User: The target is an IS110 family transposase from a Chloroflexota bacterium, possibly just one domain: MLLRREALDKDIAALFFARPEAAILVSLPGIGPRLGARILNELGHVRRFPSAAHLASYAGLGPASWRSGTSLHHDAVRHFGNQRLKNALFQAAFASLPHTPSRAYYDRKRQEGKNHRQATLCLARRRLDVLYAMLIRGEPYRPHTPERQPQAA

The starting design is a 71-residue minibinder: MEEPLEELESLERNFAEQIKLFLEEFVYNVKEKGENGKITKETIKQFKIGFKYMLEYYAEELEEILKEMEK

The two are predicted to dock like this:
């Protein structure tokens, strides 16, 4: 049992690191090899999604996830989307909070009046948008984007 | 009543999976660095921060479901 599981783990890791997306995924704070493999397994190829918004909807991080005032729409809020991918993206968001830019974004959402659930959804969605752009461009994470101050526009 | 019960069942699955993901990543990180058995205080601190926020997320979700059940 143990030796068989270790061989399986090595095979999964080898398959993950053979993909060009592996280095991109692990470059984002909060994503290690195991979580990156789960994200890729559930996501497939990023080109399946014409936009970050399509990927967000598939992962259950779209606009329906923001409606907190209508309990009668429970399937649209809590059960929508690929739950395995959603959990992996939430894990990545929670794990990113020690990283200063992620924490600054989260804190800003709390200062805007969002509760912990809402701020976490915002953070997870923000990070998914960044991840989508990184995967489309084939470029690893660059930490210049975490500033929240408005630019000239 | 069916909607809140379905929400509880979903919460149970998602929370259990989230706990598993957190601990698996932590154990993996410890094993990767742990030839000498050393884990830094900073690594432990970072895990505690993320884990605490995850617990609070699911506690708030449970509170919402329980409020629906009181109706």
């Amino acid at each position: 049992m143990l030796l068989r599981r270790e061989a399986l783990d090595k095979d999964i890791a080898a398959l993950f690191f053979a993909r060009p997306e592996a280095a991109i995924l692990v470059s984002l704070p909060g994503i290690g090899p195991r979580l990156g493999a789960r994200i890729l397994n559930e996501l497939g190829h990023v080109r399946r999604f014409p936009s970050a918004a399509h990927l967000a909807s598939y992962a259950g991080l779209g606009p329906a996830s923001w409606r907190s005032g209508t309990s009668l729409h429970h399937d649209a809020v809590r059960h929508f989307g690929n739950q395995r991918l959603k959990n992996a993206l939430f894990q990545a968001a929670f794990a990113s909070l020690p990283h200063t830019p992620s924490r600054a974004y989260y804190d800003r959402k709390r200062q805007e009046g969002k509760n912990h659930r809402q701020a976490t959804l915002c953070l997870a969605r923000r990070r998914l948008d960044v991840l989508y752009a990184m995967l489309i461009r084939g470029e690893p994470y660059r930490p210049h984007t975490p500033e929240r101050q408005p630019q000239a526009a | 009543m069916e909607e809140p019960l379905e929400e509880l069942e979903s919460l149970e699955r998602n929370f259990a999976e989230q706990i598993k993901l957190f601990l698996e990543e932590f154990v993996y990180n410890v094993k990767e660095k742990g030839e000498n058995g050393k884990i830094t205080k900073e690594t432990i601190k970072q895990f505690k921060i993320g884990f605490k926020y995850m617990l609070e997320y699911y506690a708030e979700e449970l509170e919402e479901i329980l409020k629906e059940m009181e109706k």

Where does it sit?

Reply: Its first helix runs past target Arg34, Arg38 and Asn87, while its second covers target Phe90, Phe94, Pro98, His116 and Arg117. All structures and binding effects here are computed, not measured.

User: Does binding survive F22V, I49L, E60F and K71F intact?

Reply: No, it is predicted to weaken sharply, with no reliable pose. Binder Phe22 lies against target Gln91 and Phe94, Ile49 meets target Pro98, and Glu60 hydrogen-bonds to the backbone of target Arg117. Phenylalanine's side chain cannot make that bond, but the mutations' effects are inseparable.

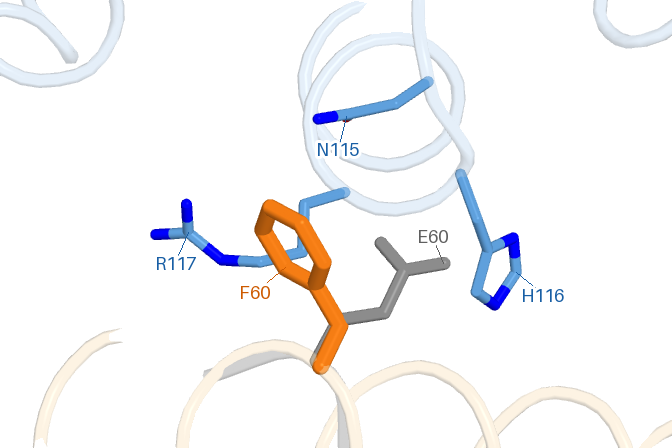
E60F near target His116 and Arg117, overlaid on the earlier pose, with the old side chain gray, the new orange and target residues blue. Here and below, any dashes link polar atoms that lie close in one sampled model; only those that persist from model to model count as bonds in the text.

User: Is weaker binding expected with E3H, I49F, Y57H and E64D?

Reply: Yes, much weaker binding is expected, and the placement is uncertain. Binder Tyr57 rests among target Phe90, Phe94, Arg117 and Thr120, which smaller, more polar histidine may fill poorly. Phe49 also adds bulk beside target Pro98.

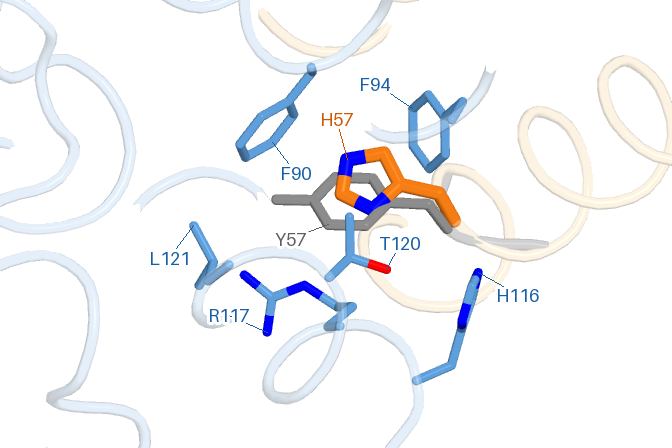
Y57H near target Phe90, Phe94 and Thr120, overlaid on the earlier pose.

User: Do N14S, Q18E, Y53F and E60S make a better or worse binder?

Reply: A far worse one, as modelled, without a dependable pose. Each alters a hydrogen-bonding residue: binder Asn14 bonds to target Gln83, Gln18 to Asn87, Tyr53 to Arg103, and Glu60 to Arg117. Disturbing these together may be too costly.

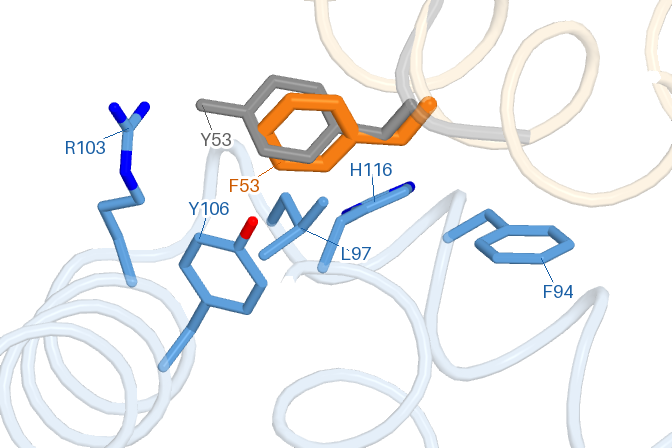
Y53F among target Leu97, Arg103, Tyr106 and His116.

User: Is the variant with I49T, E61H and K71R a gain or a loss?

Reply: Seemingly a wash in the prediction, so the starting design remains the current lead. Binder Thr49, branched like isoleucine, still touches target Pro98. His61 keeps its contact with target Arg117 and adds a hydrogen bond, while binder position 71 stays off the interface.

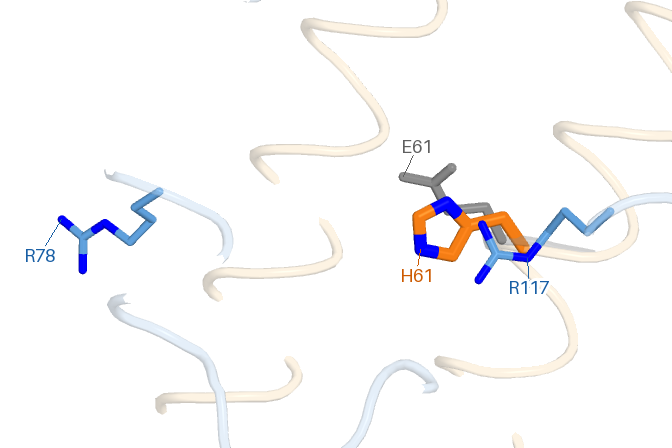
E61H beside target Arg78 and Arg117.

User: Does binding hold up under F22G, E56A and Y57F?

Reply: Yes, and predicted binding improves greatly, making this the current lead. Binder Phe57 keeps tyrosine's contacts, so the hydroxyl looks dispensable, and Ala56 settles against target His116. Gly22 gives up contact with target Phe94, while binder Asn14 and Gln18 gain contacts with target Asn87. Removing bulk may let the first helix seat better, though no mutation is isolated.

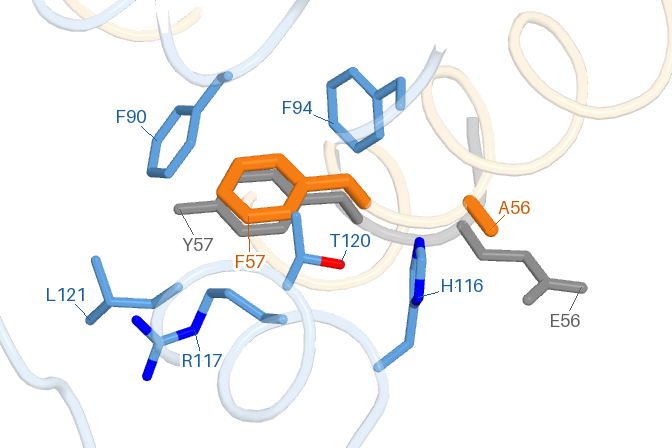
Y57F and E56A near target Phe90, Phe94, His116 and Arg117.

User: Is the variant with E6K, K20E, E24A and E25D expected to bind less well than that?

Reply: No, better binding is expected, and all four carry forward into the current lead. Binder Lys20 faces a like charge in target Arg38, whereas Glu20 forms a salt bridge, a plausible contributor. Ala24 trades a salt bridge with target Arg34 for simple contact, Asp25 preserves hydrogen bonds to the backbone of target Gly32, Arg34 and Leu35, and Lys6 makes no contact. Binder Glu17 and Lys31 also gain salt bridges with target Arg84 and Asp9, respectively.

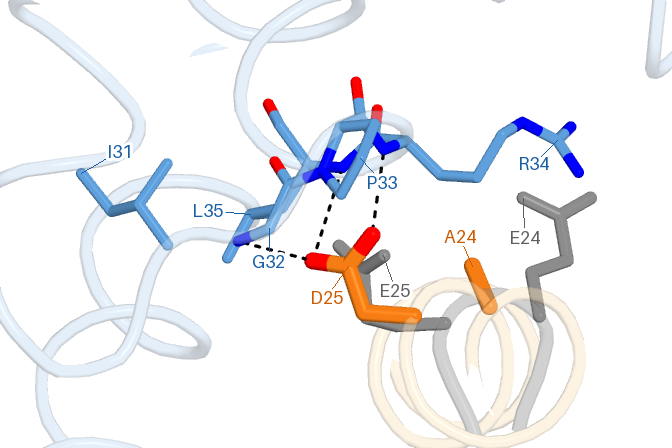
E25D and E24A beside target Gly32, Arg34 and Leu35.

User: Better or worse with V30L, Q46S and A59K?

Reply: Much worse, by the prediction. Binder Ser46 still meets target Pro98, and positions 30 and 59 touch no target residue before or after. Binder Lys31 loses its bridge to target Asp9 and Tyr28 leaves target Ala13, suggesting an indirect effect.

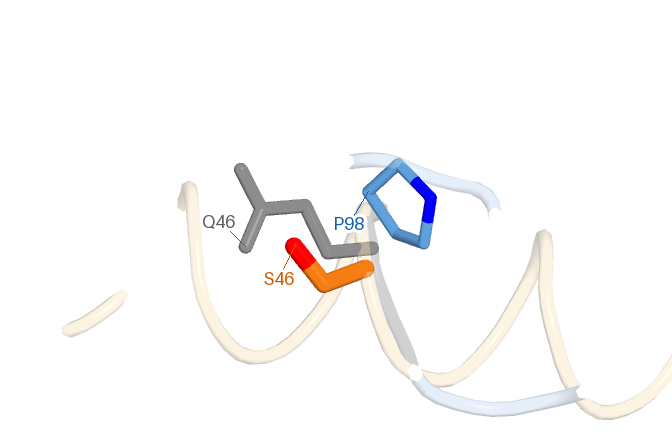
Q46S beside target Pro98.

User: Are V30L, G34E and Q46S a gain or a loss?

Reply: A large predicted loss. Binder Glu34, in the loop, makes no target contact. The Lys31 bridge disappears again, and binder Leu21 parts from target Asn87 and Gln91. Suspicion falls on the repeated V30L and Q46S, though their own contacts explain little.

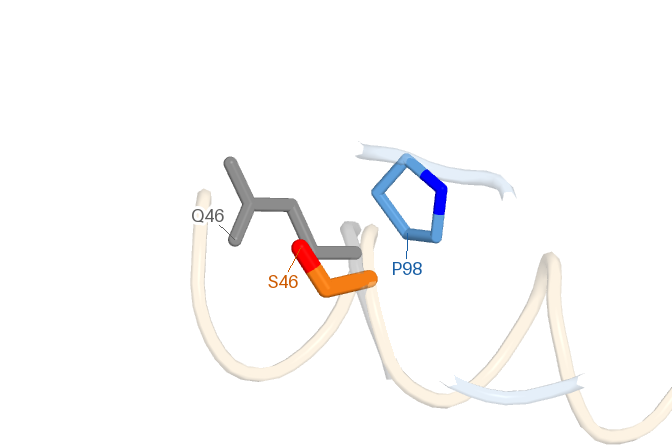
Q46S next to target Pro98.

User: Does binding come through E7K, Q18G, D25N and M54F intact?

Reply: No, the computed binding drops steeply. Binder Gly18 loses the hydrogen bond to target Asn87, and Asn25 loses those to the target backbone around Gly32, where a charged carboxylate is probably the better acceptor. Lys7 gives up a salt bridge with target Arg78, while Phe54 keeps touching target Phe94 and adds Gln91.

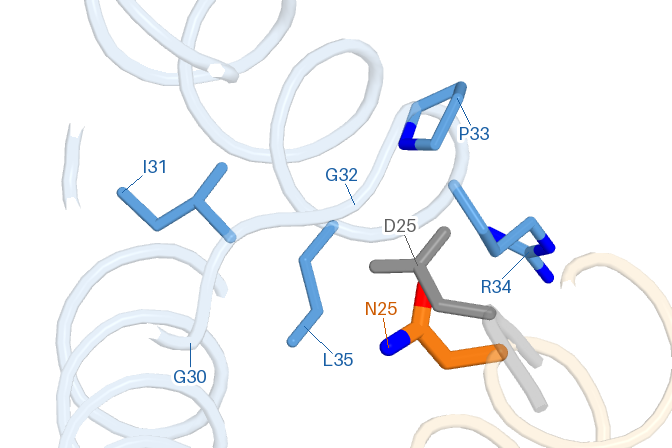
D25N near target Gly32, Arg34 and Leu35.

User: Is weaker binding predicted for Q46E, E60S, E61M and E68K?

Reply: Yes, far weaker binding is predicted, with no trustworthy pose. In the current lead, binder Glu61 bridges target Arg78 and Arg117, and Glu60 lies against target His116 and Arg117. Stripping several acids from beside this basic surface may be the problem.

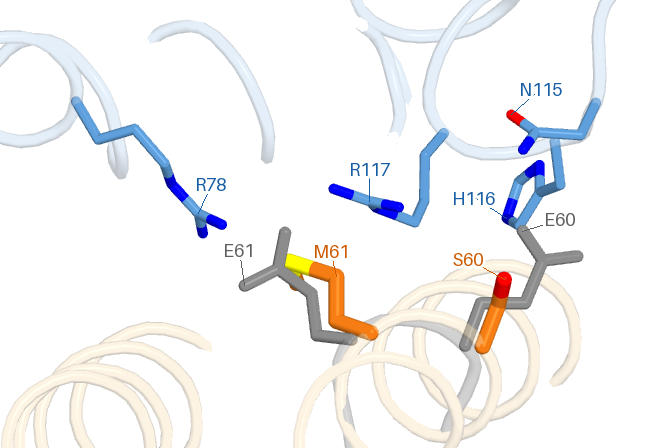
E61M and E60S near target Arg78, His116 and Arg117, overlaid on the earlier pose.

User: Do E20Q, L21F, E61D and I65Q help or hurt?

Reply: They are predicted to hurt badly, leaving the placement unresolved. Binder Gln20 lacks the charge to pair with target Arg38, and phenylalanine may crowd the space Leu21 fills among target Arg38, Asn87, Ala88 and Gln91. Asp61 also has less reach toward the target's arginines.

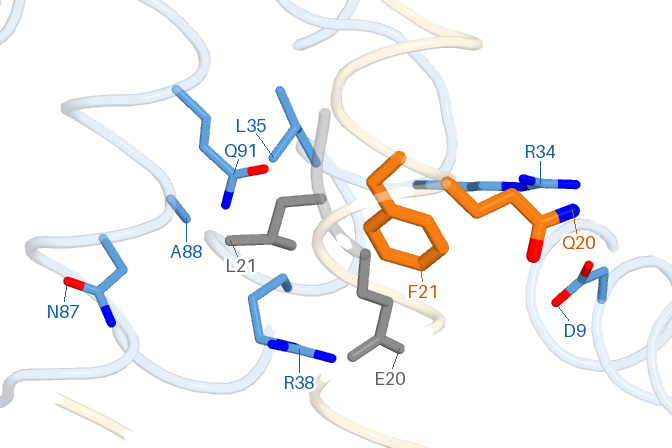
L21F and E20Q near target Arg38, Asn87 and Gln91.

User: Gain or loss for Q18K, Y28E, A56S and E64L?

Reply: A heavy loss in the model, which finds no convincing pose. Binder Lys18 replaces the amide bonded to target Asn87 and brings positive charge to a basic site. Glu28 removes the ring lying against target Ala13, Pro33 and Arg34. Either could matter; binder positions 56 and 64 only graze the target.

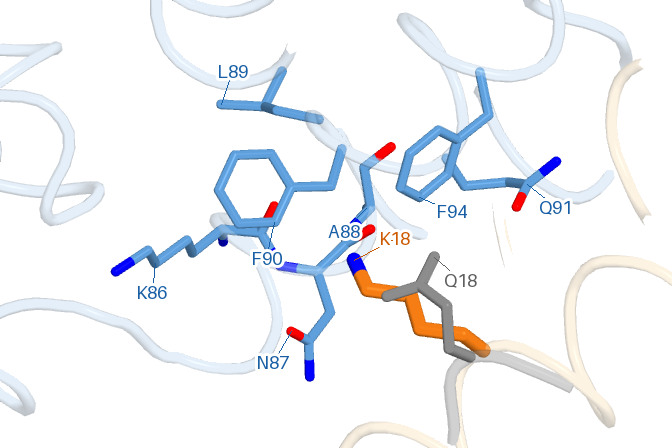
Q18K near target Asn87 and Phe94, overlaid on the earlier pose.

User: Does binding survive E7K, E32Q and Q46S?

Reply: Yes, predicted binding is about unchanged, and the current lead stays. Binder Lys7 loses contact with target Arg78 and His79 but no longer sets an acid beside target Asp75. Gln32 makes no contact, and Ser46 still meets target Pro98. Tolerance of Q46S here points toward V30L in the earlier losses, perhaps through the binder's own packing.

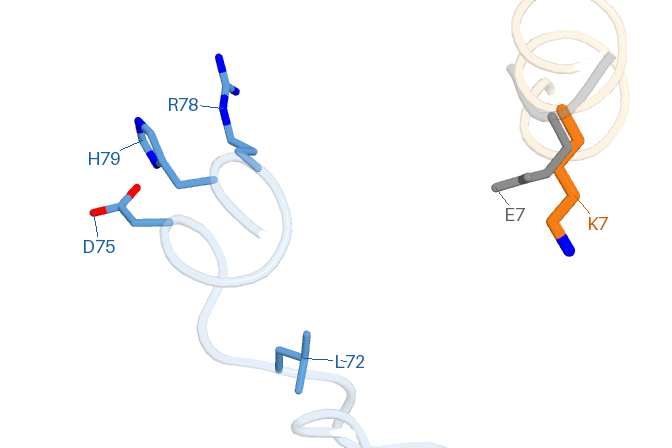
E7K near target Asp75, Arg78 and His79.

User: Is poorer binding expected with E17F, D25F, F57S and E60W?

Reply: Yes, far poorer binding is expected, and no pose is reliable. Phenylalanine cannot reproduce binder Glu17's salt bridges to target Arg38 and Arg84, or Asp25's hydrogen bonds to the target backbone. Ser57 removes the ring against target Phe90 and Phe94, so several likely anchors go together.

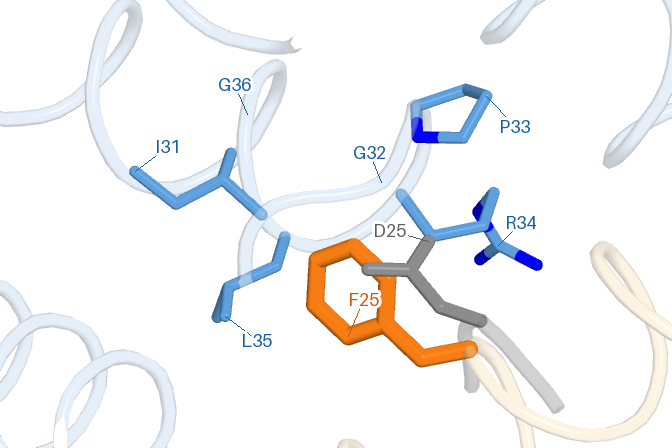
D25F near target Gly32, Arg34 and Leu35, overlaid on the earlier pose.

User: Is the binder better or worse with E3K, Y28F and G50Y?

Reply: Much worse in the prediction, and the pose shifts. Binder Tyr50 presses on target Phe94 and Ala95 where glycine hardly reaches, possibly levering the binder aside. Phe28 keeps target Pro33 but exchanges Ala13 and Arg34 for Phe17, and Lys3 leaves target Leu72. Binder Glu17 and Gln18 lose their hydrogen bonds to target Asn87.

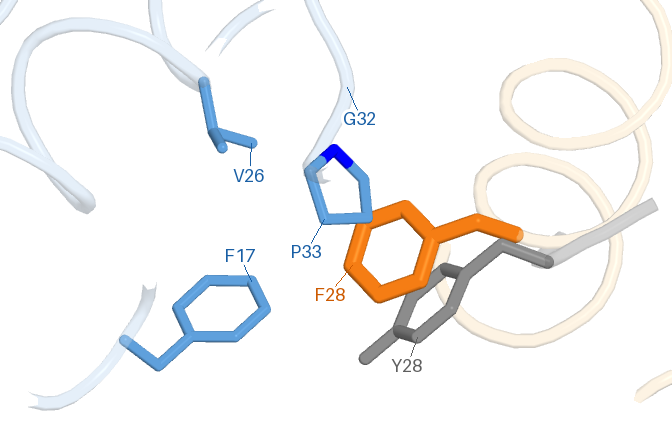
Y28F near target Phe17 and Pro33, with the old binder overlaid on the new pose.

User: Do S10Q, M54Q, A56E and F57Y amount to a gain or a loss?

Reply: Neither, as computed, so the current lead stands. Binder Gln54 still touches target Phe94 and adds a hydrogen bond to target Gln91, while Gln10 makes no contact. Glu56 meets target His116, and Tyr57 fills the same site as phenylalanine. These two reversions cost nothing evident, hinting that F22G drove the earlier gain, although Gln54 could be compensating.

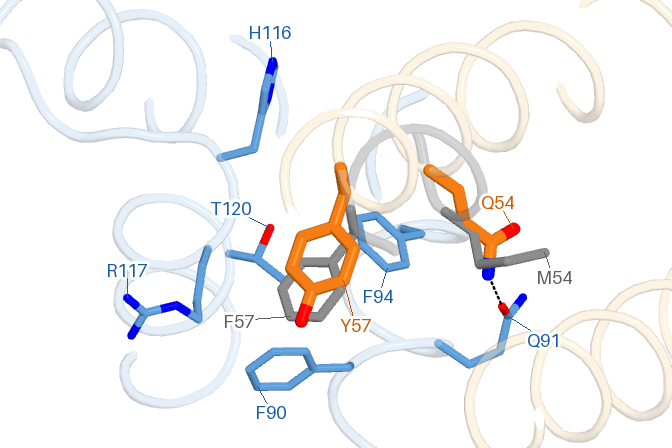
F57Y and M54Q near target Phe90, Gln91 and Phe94.

User: Does binding withstand I49L, Y53N and E64T?

Reply: No, it is predicted to fall sharply, with no credible placement. Binder Tyr53 lies against target Leu97, Tyr106 and His116 and hydrogen-bonds to target Arg103, a span asparagine probably cannot cover. Leu49 also changes the shape facing target Pro98, so blame remains uncertain.

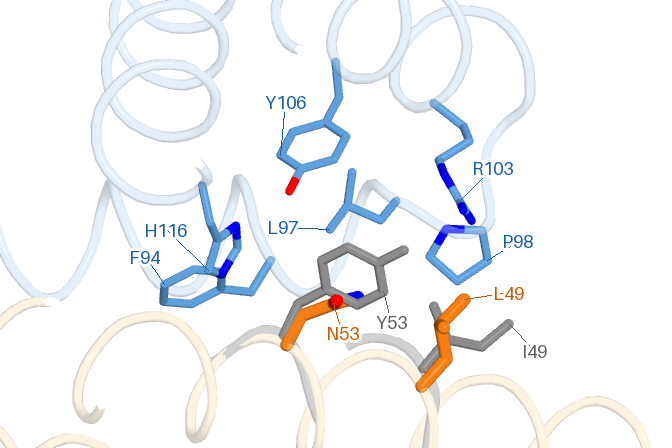
Y53N and I49L near target Leu97, Pro98 and Arg103, overlaid on the earlier pose.

User: Which design comes out best overall?

Reply: The one carrying E6K, K20E, F22G, E24A, E25D, E56A and Y57F, with a confidently modelled interface and far better predicted binding than the start: MEEPLKELESLERNFAEQIELGLADFVYNVKEKGENGKITKETIKQFKIGFKYMLAFYAEELEEILKEMEK

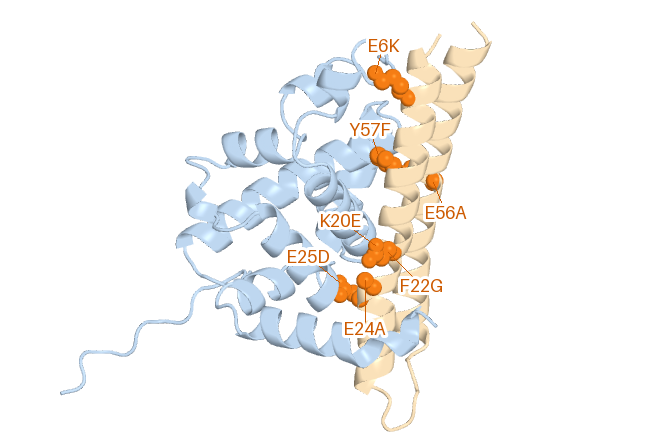
The final complex, with the target pale blue, the binder pale orange and side chains that differ from the start as orange spheres.

User: What does this target want from a binder?

Reply: The predictions favor acids facing its arginines: binder Glu17 and Glu20 at target Arg38, and Glu60 and Glu61 near target Arg117, though histidine is tolerated at 61. They also favor an acid at binder position 25 for the target backbone around Gly32, Gln18 for target Asn87, and Leu21 beside target Gln91.

Aromatic binder residues supply much of the packing: Tyr28 at target Pro33, Tyr53 between target Leu97 and Arg103, and phenylalanine or tyrosine at 57 against target Phe90 and Phe94. Binder positions 7, 46, 54 and 56 appear more forgiving.

Glycine looks preferable at binder positions 22 and 50. Avoid extra bulk at 21 and 30, losing the rings at 28, 53 and 57, and removing several interface acids together. Because every variant combines mutations, these single-position preferences remain inferences.